# Side-chain recognition between a minibinder and a GNAT acetyltransferase

The target was a bacterial GNAT family N-acetyltransferase.

Target sequence: MWPDKDLSFVQLEEDVDGHHFGLYVGNVLVTVISLFVEDNRAQFRKFATLRQEQGKGYGSKLLEFTLQEAQRRGAVTVWCNARASKVAFYRKFGLQPTDSVFRKAGVDYVILEKALI

Starting minibinder sequence: QNYPLRFAKLSERESQIAFFHQLYQQSGMSFKEFRESAKDIRDKLGGSFSVKEIIEILDDLKKEKNLKD

Here is the predicted structure of the unmutated complex.
Amino acid sequence: MWPDKDLSFVQLEEDVDGHHFGLYVGNVLVTVISLFVEDNRAQFRKFATLRQEQGKGYGSKLLEFTLQEAQRRGAVTVWCNARASKVAFYRKFGLQPTDSVFRKAGVDYVILEKALI
Amino acid sequence: QNYPLRFAKLSERESQIAFFHQLYQQSGMSFKEFRESAKDIRDKLGGSFSVKEIIEILDDLKKEKNLKD
């Protein structure tokens, strides 16, 4: 079975205009995220932290940075596809479940959304 | 010992390599087994990467991180 604990990202669209961010601890790239801004909405994808570095707040720091970047770039809404099991984590950052749910590859996902203004 | 934290912008390839590195670590598989599961990886990621692209990224990952089969 595909391990699924740390993926917040179900599907990638074209990455041509993506803004990719990382958090280094010393010289080690420990967490990454990709941000896409179209019109006044932003989506993040590919949010992942190295397994041995999880649980240390690094993902939280990079997500907060990314939400600020989305706002700085003119987005008034940010959204993501999240595994249903990760909703509690994202709620801490003001991302709330929408009515949009779907299943892919046997895994339940929900679209989460936050107003940035 | 605590190292300094630094936010950085990444190229698309740097981001892809780091993302697949995390997926590999989460898998619990050997690198060989993970690479052989590229079709399953494609399906789990919703088809956003072709099998060929996944293999190319994983080969770059192996080389960059000196991973063993």
């Amino acid at each position: 079975m595909w391990p699924d604990k740390d993926l917040s990202f179900v599907q990638l669209e074209e990455d041509v205009d993506g803004h990719h961010f990382g958090l280094y601890v010393g010289n080690v790239l420990v967490t990454v995220i990709s941000l896409f801004v179209e019109d006044n909405r932003a989506q993040f994808r590919k949010f992942a932290t190295l397994r041995q570095e999880q649980g240390k707040g690094y993902g939280s720091k990079l997500l907060e940075f990314t939400l600020q970047e989305a706002q700085r770039r003119g987005a008034v809404t940010v959204w993501c596809n999240a595994r249903a099991s990760k909703v509690a984590f994202y709620r801490k950052f003001g991302l709330q479940p929408t009515d949009s749910v779907f299943r892919k590859a046997g895994v339940d996902y929900v679209i989460l959304e936050k107003a940035l203004i | 010992q605590n190292y300094p934290l630094r936010f950085a912008k990444l190229s698309e390839r740097e981001s892809q390599i780091a993302f697949f590195h995390q997926l590999y670590q989460q898998s619990g598989m050997s690198f060989k087994e993970f690479r052989e599961s590229a079709k399953d990886i494609r399906d789990k990621l919703g088809g956003s990467f072709s099998v060929k692209e996944i293999i190319e990224i994983l080969d770059d990952l192996k080389k960059e991180k000196n991973l063993k089969d």

All structures and changes in binding described here were computed, not measured.

## The first helix and the paired strand

The first variant carried Q16→E, at a position in the binder's first helix that only grazed target K46. It was predicted to bind about as well as the starting design, which remained the baseline. E16 stayed just as peripheral, so its charge apparently gained little from the nearby lysine.

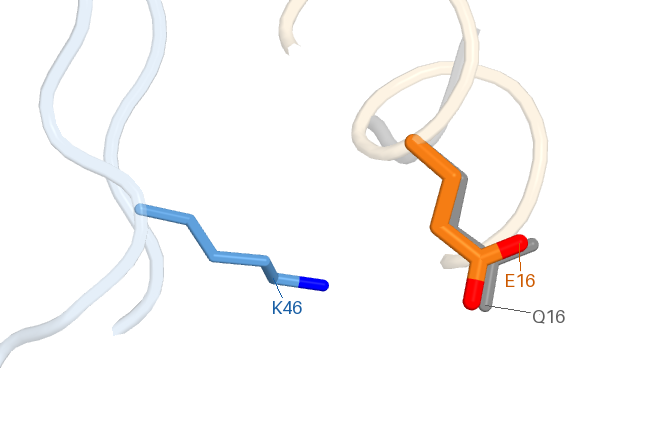
Q16→E beside target K46, with the old side chain in gray, the new one in orange and the target in blue. The close-ups each come from a single predicted structure, whose polar contacts are dashed; the description keeps to bonds found in a majority of the models.

Next came L5→F, A8→S and I41→W. In the binder's strand, L5 lay against target V25 and K61, while A8 made a backbone hydrogen bond with target G22 and touched Y24; I41, in the second helix, had no lasting contact. Together the substitutions made predicted binding no different. In a shifted pose, F5 met target L23 and K61, S8 kept alanine's contacts and W41 remained unengaged. Binder Q22 reached target L50, perhaps offsetting the loss of P4's backbone bond to target G26.

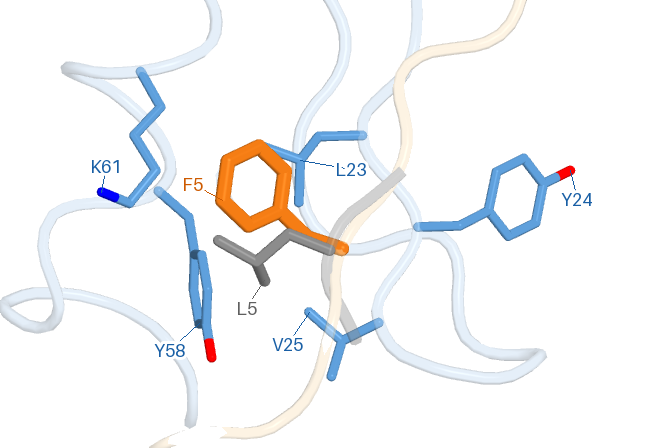
L5→F among target L23, V25, Y58 and K61.

A8→F alone changed the residue beside target G22 and Y24. Set against the baseline, its computed binding was far inferior. The complex could not be modelled reliably, though a bulky, rigid ring may be hard to fit where the strands pair.

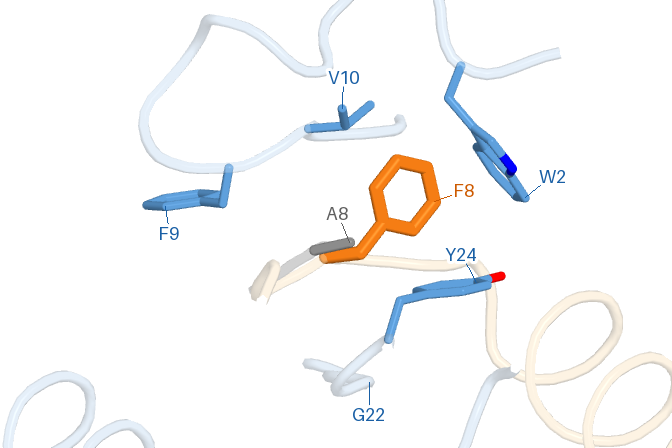
A8→F with target W2, F9, V10, G22 and Y24.

## The helix face and its neighboring contacts

F19→W, Q26→D and S48→E were made together. F19 had rested on target K46 and A48, while Q26 and the loop residue S48 merely brushed target R51 and Q11, respectively. The combination shifted predicted binding favorably and became the baseline. The pose adjusted, with W19 against target K46, D26 still marginal and E48 forming salt bridges to target R45 and K46. Pairing an acid with this basic patch plausibly helped, although no variant isolated its effect.

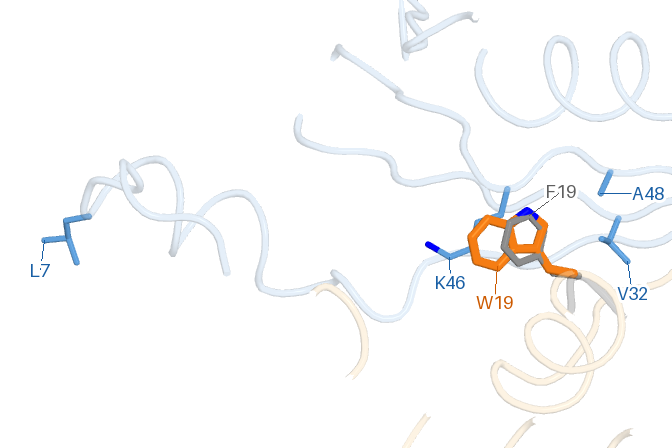
F19→W with target L7, V32, K46 and A48.

The following variant combined L5→K, F7→V and W19→L. In the baseline, L5 touched target V25, Y58 and K61, F7 sat among target L23, K61, L62 and F65, and W19 lay on target K46. The variant was predicted to be much the weaker binder. K5 lost target V25, V7 exchanged target L23 and K61 for F21, and L19 scarcely reached target A48. Binder Q25 also lost hydrogen bonds to target R51 and Q52. Removing the aromatic rings probably left less nonpolar surface buried.

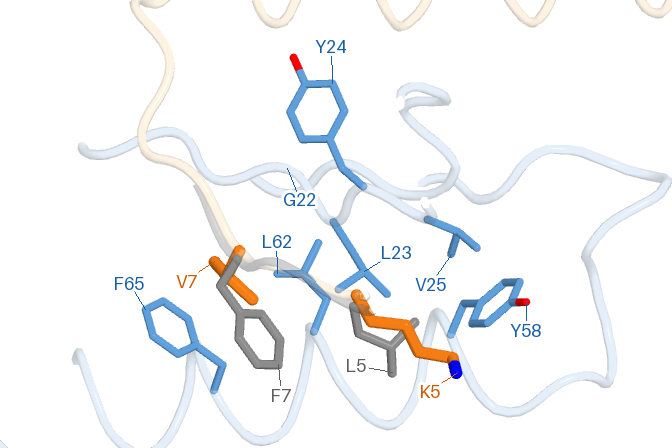
F7→V and L5→K with target L23, V25, Y58, L62 and F65.

A18→L altered a helix residue that touched target V32. This variant was modelled to bind better and was carried forward as the baseline. L18 spread across target L29, V30, T31, V32 and L50, and binder W19 gained contact with target A48. Leucine seems to have filled a largely hydrophobic site that a methyl group could only begin to cover.

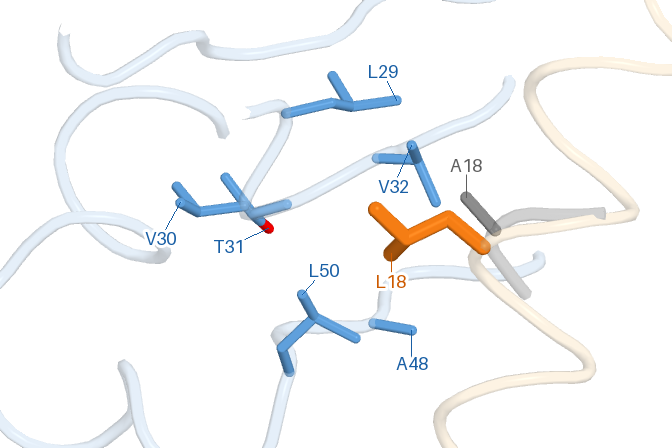
A18→L among target L29, V30, T31, V32, A48 and L50.

## The strand and the loops

R6→Y, K9→Y and E48→Y were introduced together. R6 had paired with the backbone of target Y24 and leaned on that residue, K9 had skirted target H19, H20 and F21, and E48 had bridged to target R45 and K46. Predicted binding was far worse. Y6 preserved its contacts, and Y9 gained packing on target F21 and E69, with a hydrogen bond to the latter. Y48, however, moved to target L7 and L12, and binder F49 left target K46. Losing the salt bridges may have outweighed the gains.

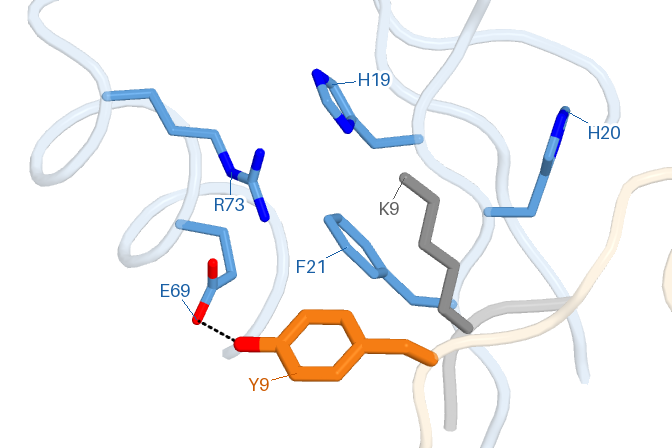
K9→Y with target H19, H20, F21, E69 and R73.

Another variant joined Y3→W, P4→V and L10→D. Y3 touched target V25, and P4 bonded to the backbone of target G26. L10 paired with the backbone of target H20 and nestled among H20, F21, G22, L29 and V32. The substitutions made computed binding much weaker. The binder adopted a different pose, with W3 on target L23, Y58 and K61, V4 paired to target Y24, and D10 almost detached. The cost of burying a carboxylate in leucine's nonpolar site is a likely contributor.

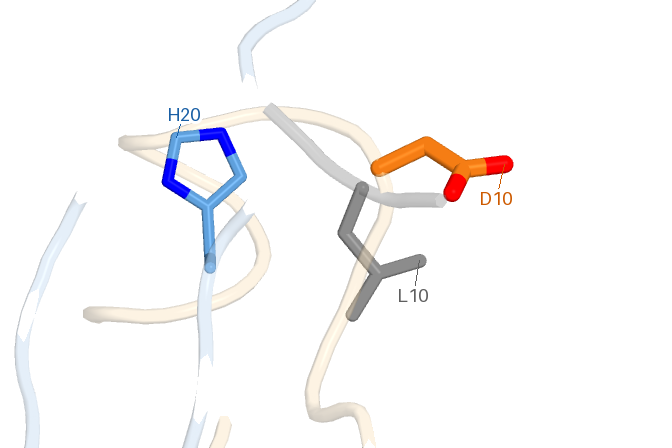
L10→D near target H20, with the old binder superimposed on the new pose.

## The helix along target residues 46 to 52

L18→Y, W19→D and H21→I changed the helix face, where L18 covered the patch around target V32, W19 touched target K46 and A48, and H21 met target L50. Compared with the baseline, predicted binding was far inferior. The pose shifted, Y18 hydrogen-bonded to the backbone of target L29 and V30, and I21 kept target L50. D19 formed a salt bridge with target K46, while binder E48 lost its own bridges. The new polar contacts apparently did not repay that loss and the removal of the indole.

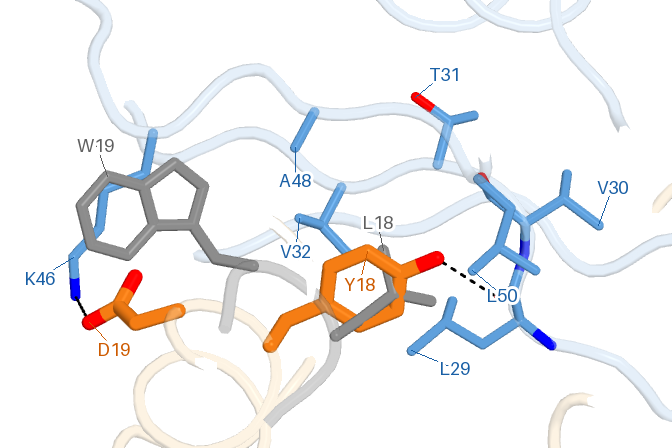
L18→Y and W19→D with target L29, V30, V32, K46, A48 and L50.

Q25→K replaced a glutamine that lay against target R51 and hydrogen-bonded to R51 and Q52. Placed in the baseline, it shifted predicted binding sharply for the worse. K25 hardly reached target R51, and binder L18, H21 and Q22 lost contact with target T31, L50 and A48, respectively. An amide, able both to donate and to accept hydrogen bonds, probably secured this end of the helix, whereas lysine only donates and may be repelled by the arginine.

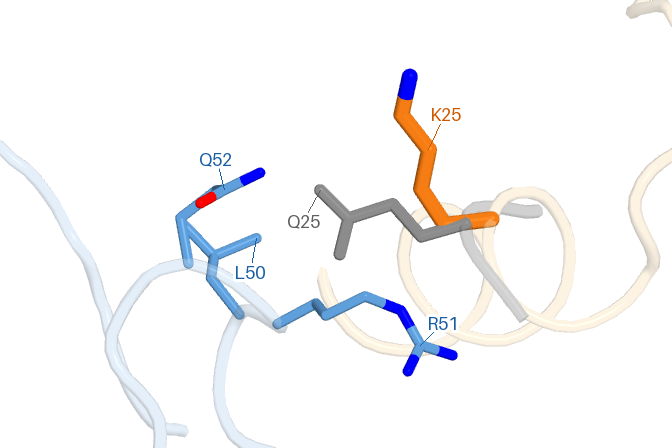
Q25→K beside target L50, R51 and Q52.

## The target's sheet around H20 and Y24

A8→I, S15→W and E48→R altered residues that met target G22 and Y24, target H20, and target R45 and K46, respectively. Versus the baseline, this variant was expected to be a far weaker binder. No dependable pose emerged, so contacts could not explain the result. Charge repulsion at position 48 and crowding at the other sites are both possible.

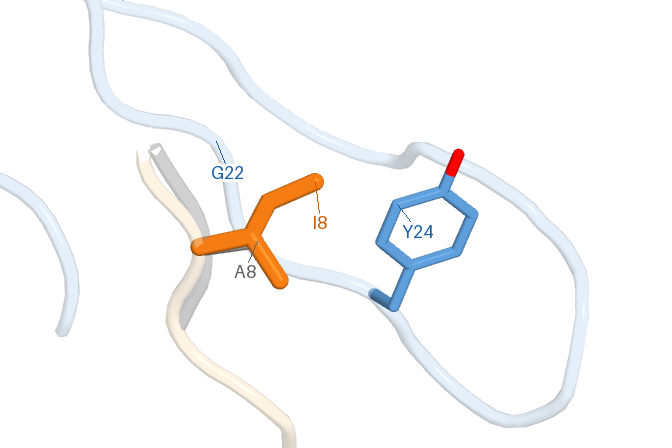
A8→I beside target G22 and Y24.

The next combination was A8→E, S15→L and W19→F, where A8 adjoined target G22 and Y24, S15 touched target H20, and W19 lay on target K46 and A48. It bound about as well in the prediction, and the baseline stood. E8 retained alanine's contacts, L15 extended over target H20, V32, I33, S34 and K46, and F19 kept only K46. Gains and losses may have cancelled, but position 8 evidently had room for a flexible polar chain.

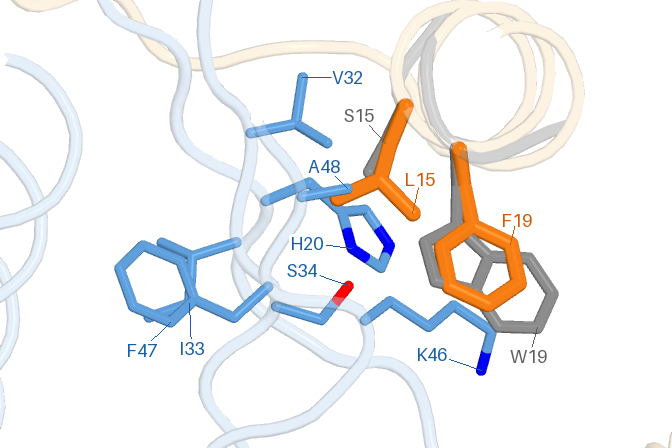
S15→L and W19→F with target H20, V32, I33, S34, K46 and A48.

Y3→V changed the loop residue resting on target V25. The variant was predicted to bind about equally well. V3 made the same contact, suggesting that the aromatic ring added little.

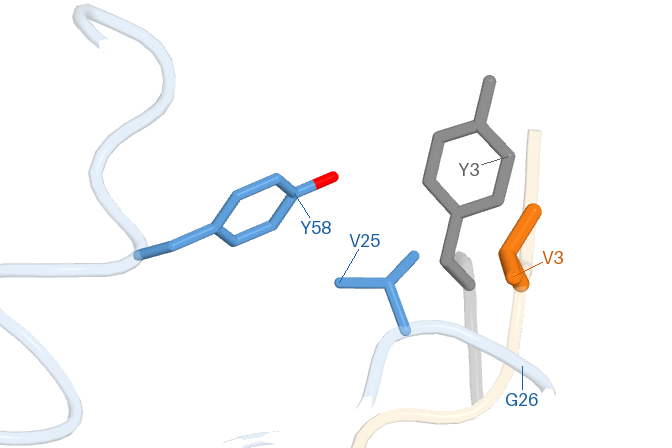
Y3→V with target V25, G26 and Y58.

## The strand across the target's sheet and helix

L5→V, S15→N and D26→Q followed. L5 had contacted target V25, Y58 and K61, S15 had touched target H20, and D26 had grazed target R51. The set made modelled binding much weaker. V5 touched target L23 and Y58 but lost V25 and K61, and Q26 had no stable partner. N15 added hydrogen bonds to target S34 and the I33 backbone. Poorer packing at position 5 or the lost acid near target R51 may have mattered, but the contacts did not clearly explain so large a decline.

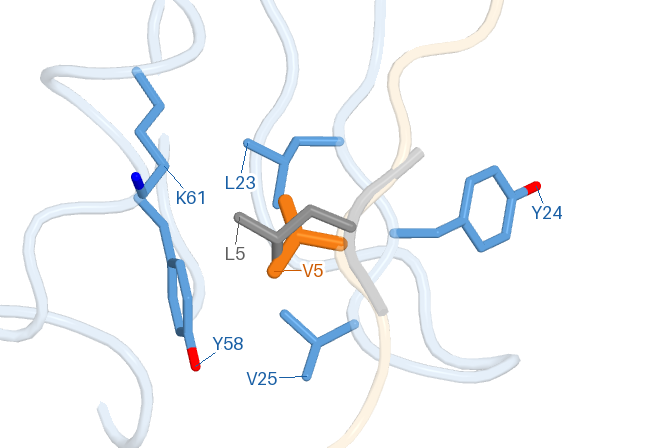
L5→V among target L23, V25, Y58 and K61.

F7→V, W19→L and H21→F replaced the residues on the target's L23, K61, L62 and F65 patch, on its K46 and A48, and on its L50, respectively. Against the baseline, computed binding was far inferior. V7 kept target L62 and F65 but formed backbone bonds with target S8 and V10, L19 moved to target V32 and L50, and binder F21 made no lasting contact. As in the earlier variant with V7 and L19, the missing rings were a likely cause, though their effects could not be separated.

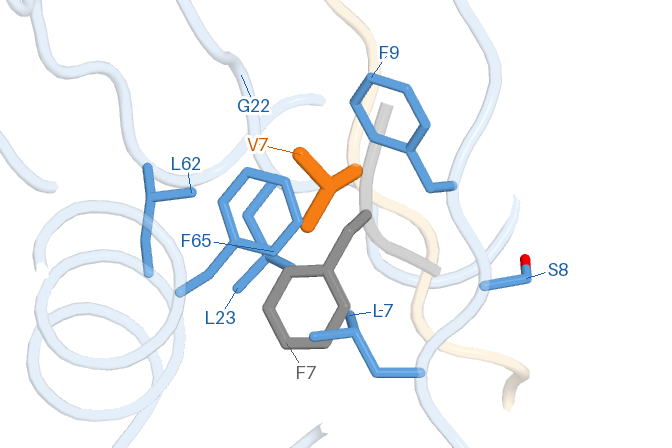
F7→V with target L7, S8, F9, L23, L62 and F65.

In the variant with A8→L, K9→G and E12→N, the old alanine adjoined target G22 and Y24, the lysine brushed target H19 to F21, and the glutamate rested on target H20. These substitutions shifted predicted binding unfavorably. L8 kept alanine's contacts, G9 stayed marginal and N12 added a hydrogen bond to target H20, so the contacts offered no explanation. Glycine may have made the strand too flexible.

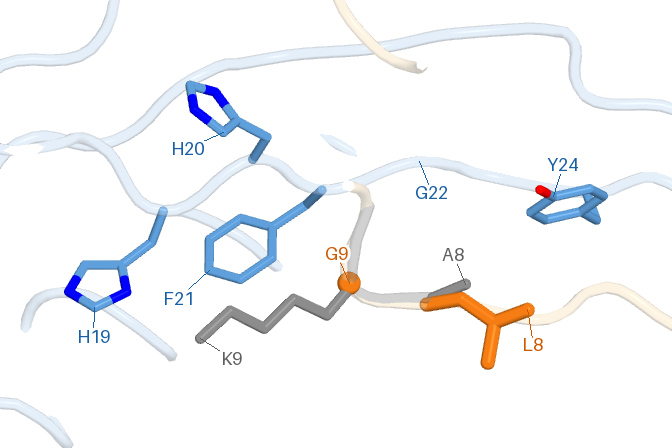
A8→L and K9→G with target H19, H20, F21, G22 and Y24.

A8→Q was made alone, at the same site beside target G22 and Y24. Versus the baseline, it was predicted to be an equally good binder and was not retained. Q8 preserved both the backbone bond and the packing, suggesting that shape and flexibility mattered more here than length.

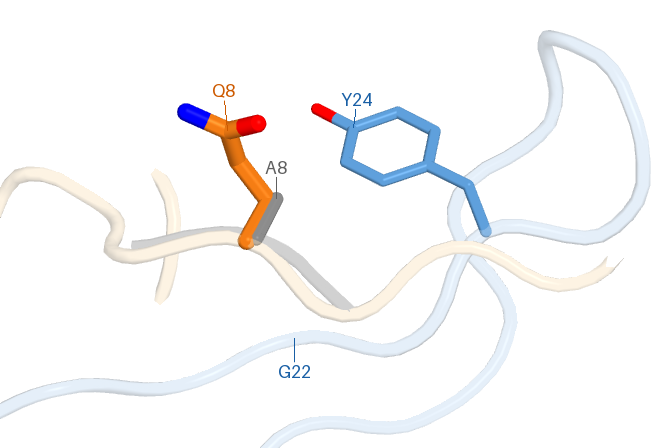
A8→Q beside target G22 and Y24.

## The whole interface

The best design carried A18→L, F19→W, Q26→D and S48→E. Its interface was modelled with confidence, and it was predicted to bind far better than the starting design.

Final sequence: QNYPLRFAKLSERESQILWFHQLYQDSGMSFKEFRESAKDIRDKLGGEFSVKEIIEILDDLKKEKNLKD

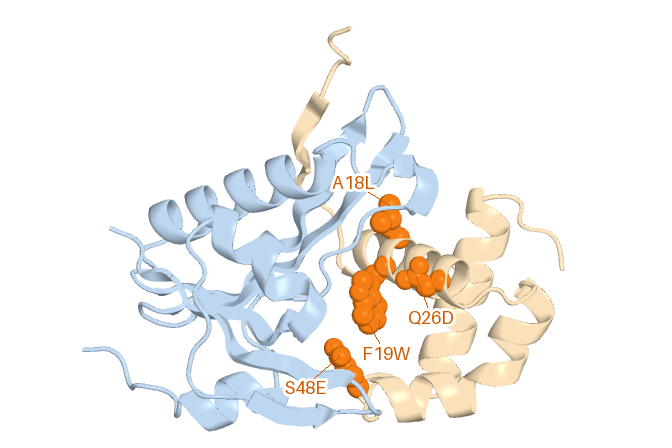
The final complex, with the target in pale blue, the binder in pale orange and the side chains that differ from the start as orange spheres.

The predictions favored a binder whose residues 4 to 10 paired with the target's backbone from H20 to G26, supported by hydrophobic side chains: leucine at binder positions 5 and 10 and phenylalanine at 7. On the binder's helix, they favored leucine at 18 for the patch around target V32, an aromatic ring at 19 against target K46, and glutamine at 25 for target R51 and Q52. Glutamate at binder position 48 complemented target R45 and K46. Of these preferences, only those at 18 and 25 rested on single substitutions.

Binder positions 3 and 16 tolerated the changes tried, and position 8 accepted small or flexible polar residues. The predictions argued most directly against phenylalanine at 8 and lysine at 25. With the weaker evidence of combined substitutions, they also discouraged trimming the rings at 7 and 19, placing aspartate at 10 or giving up the acid at 48.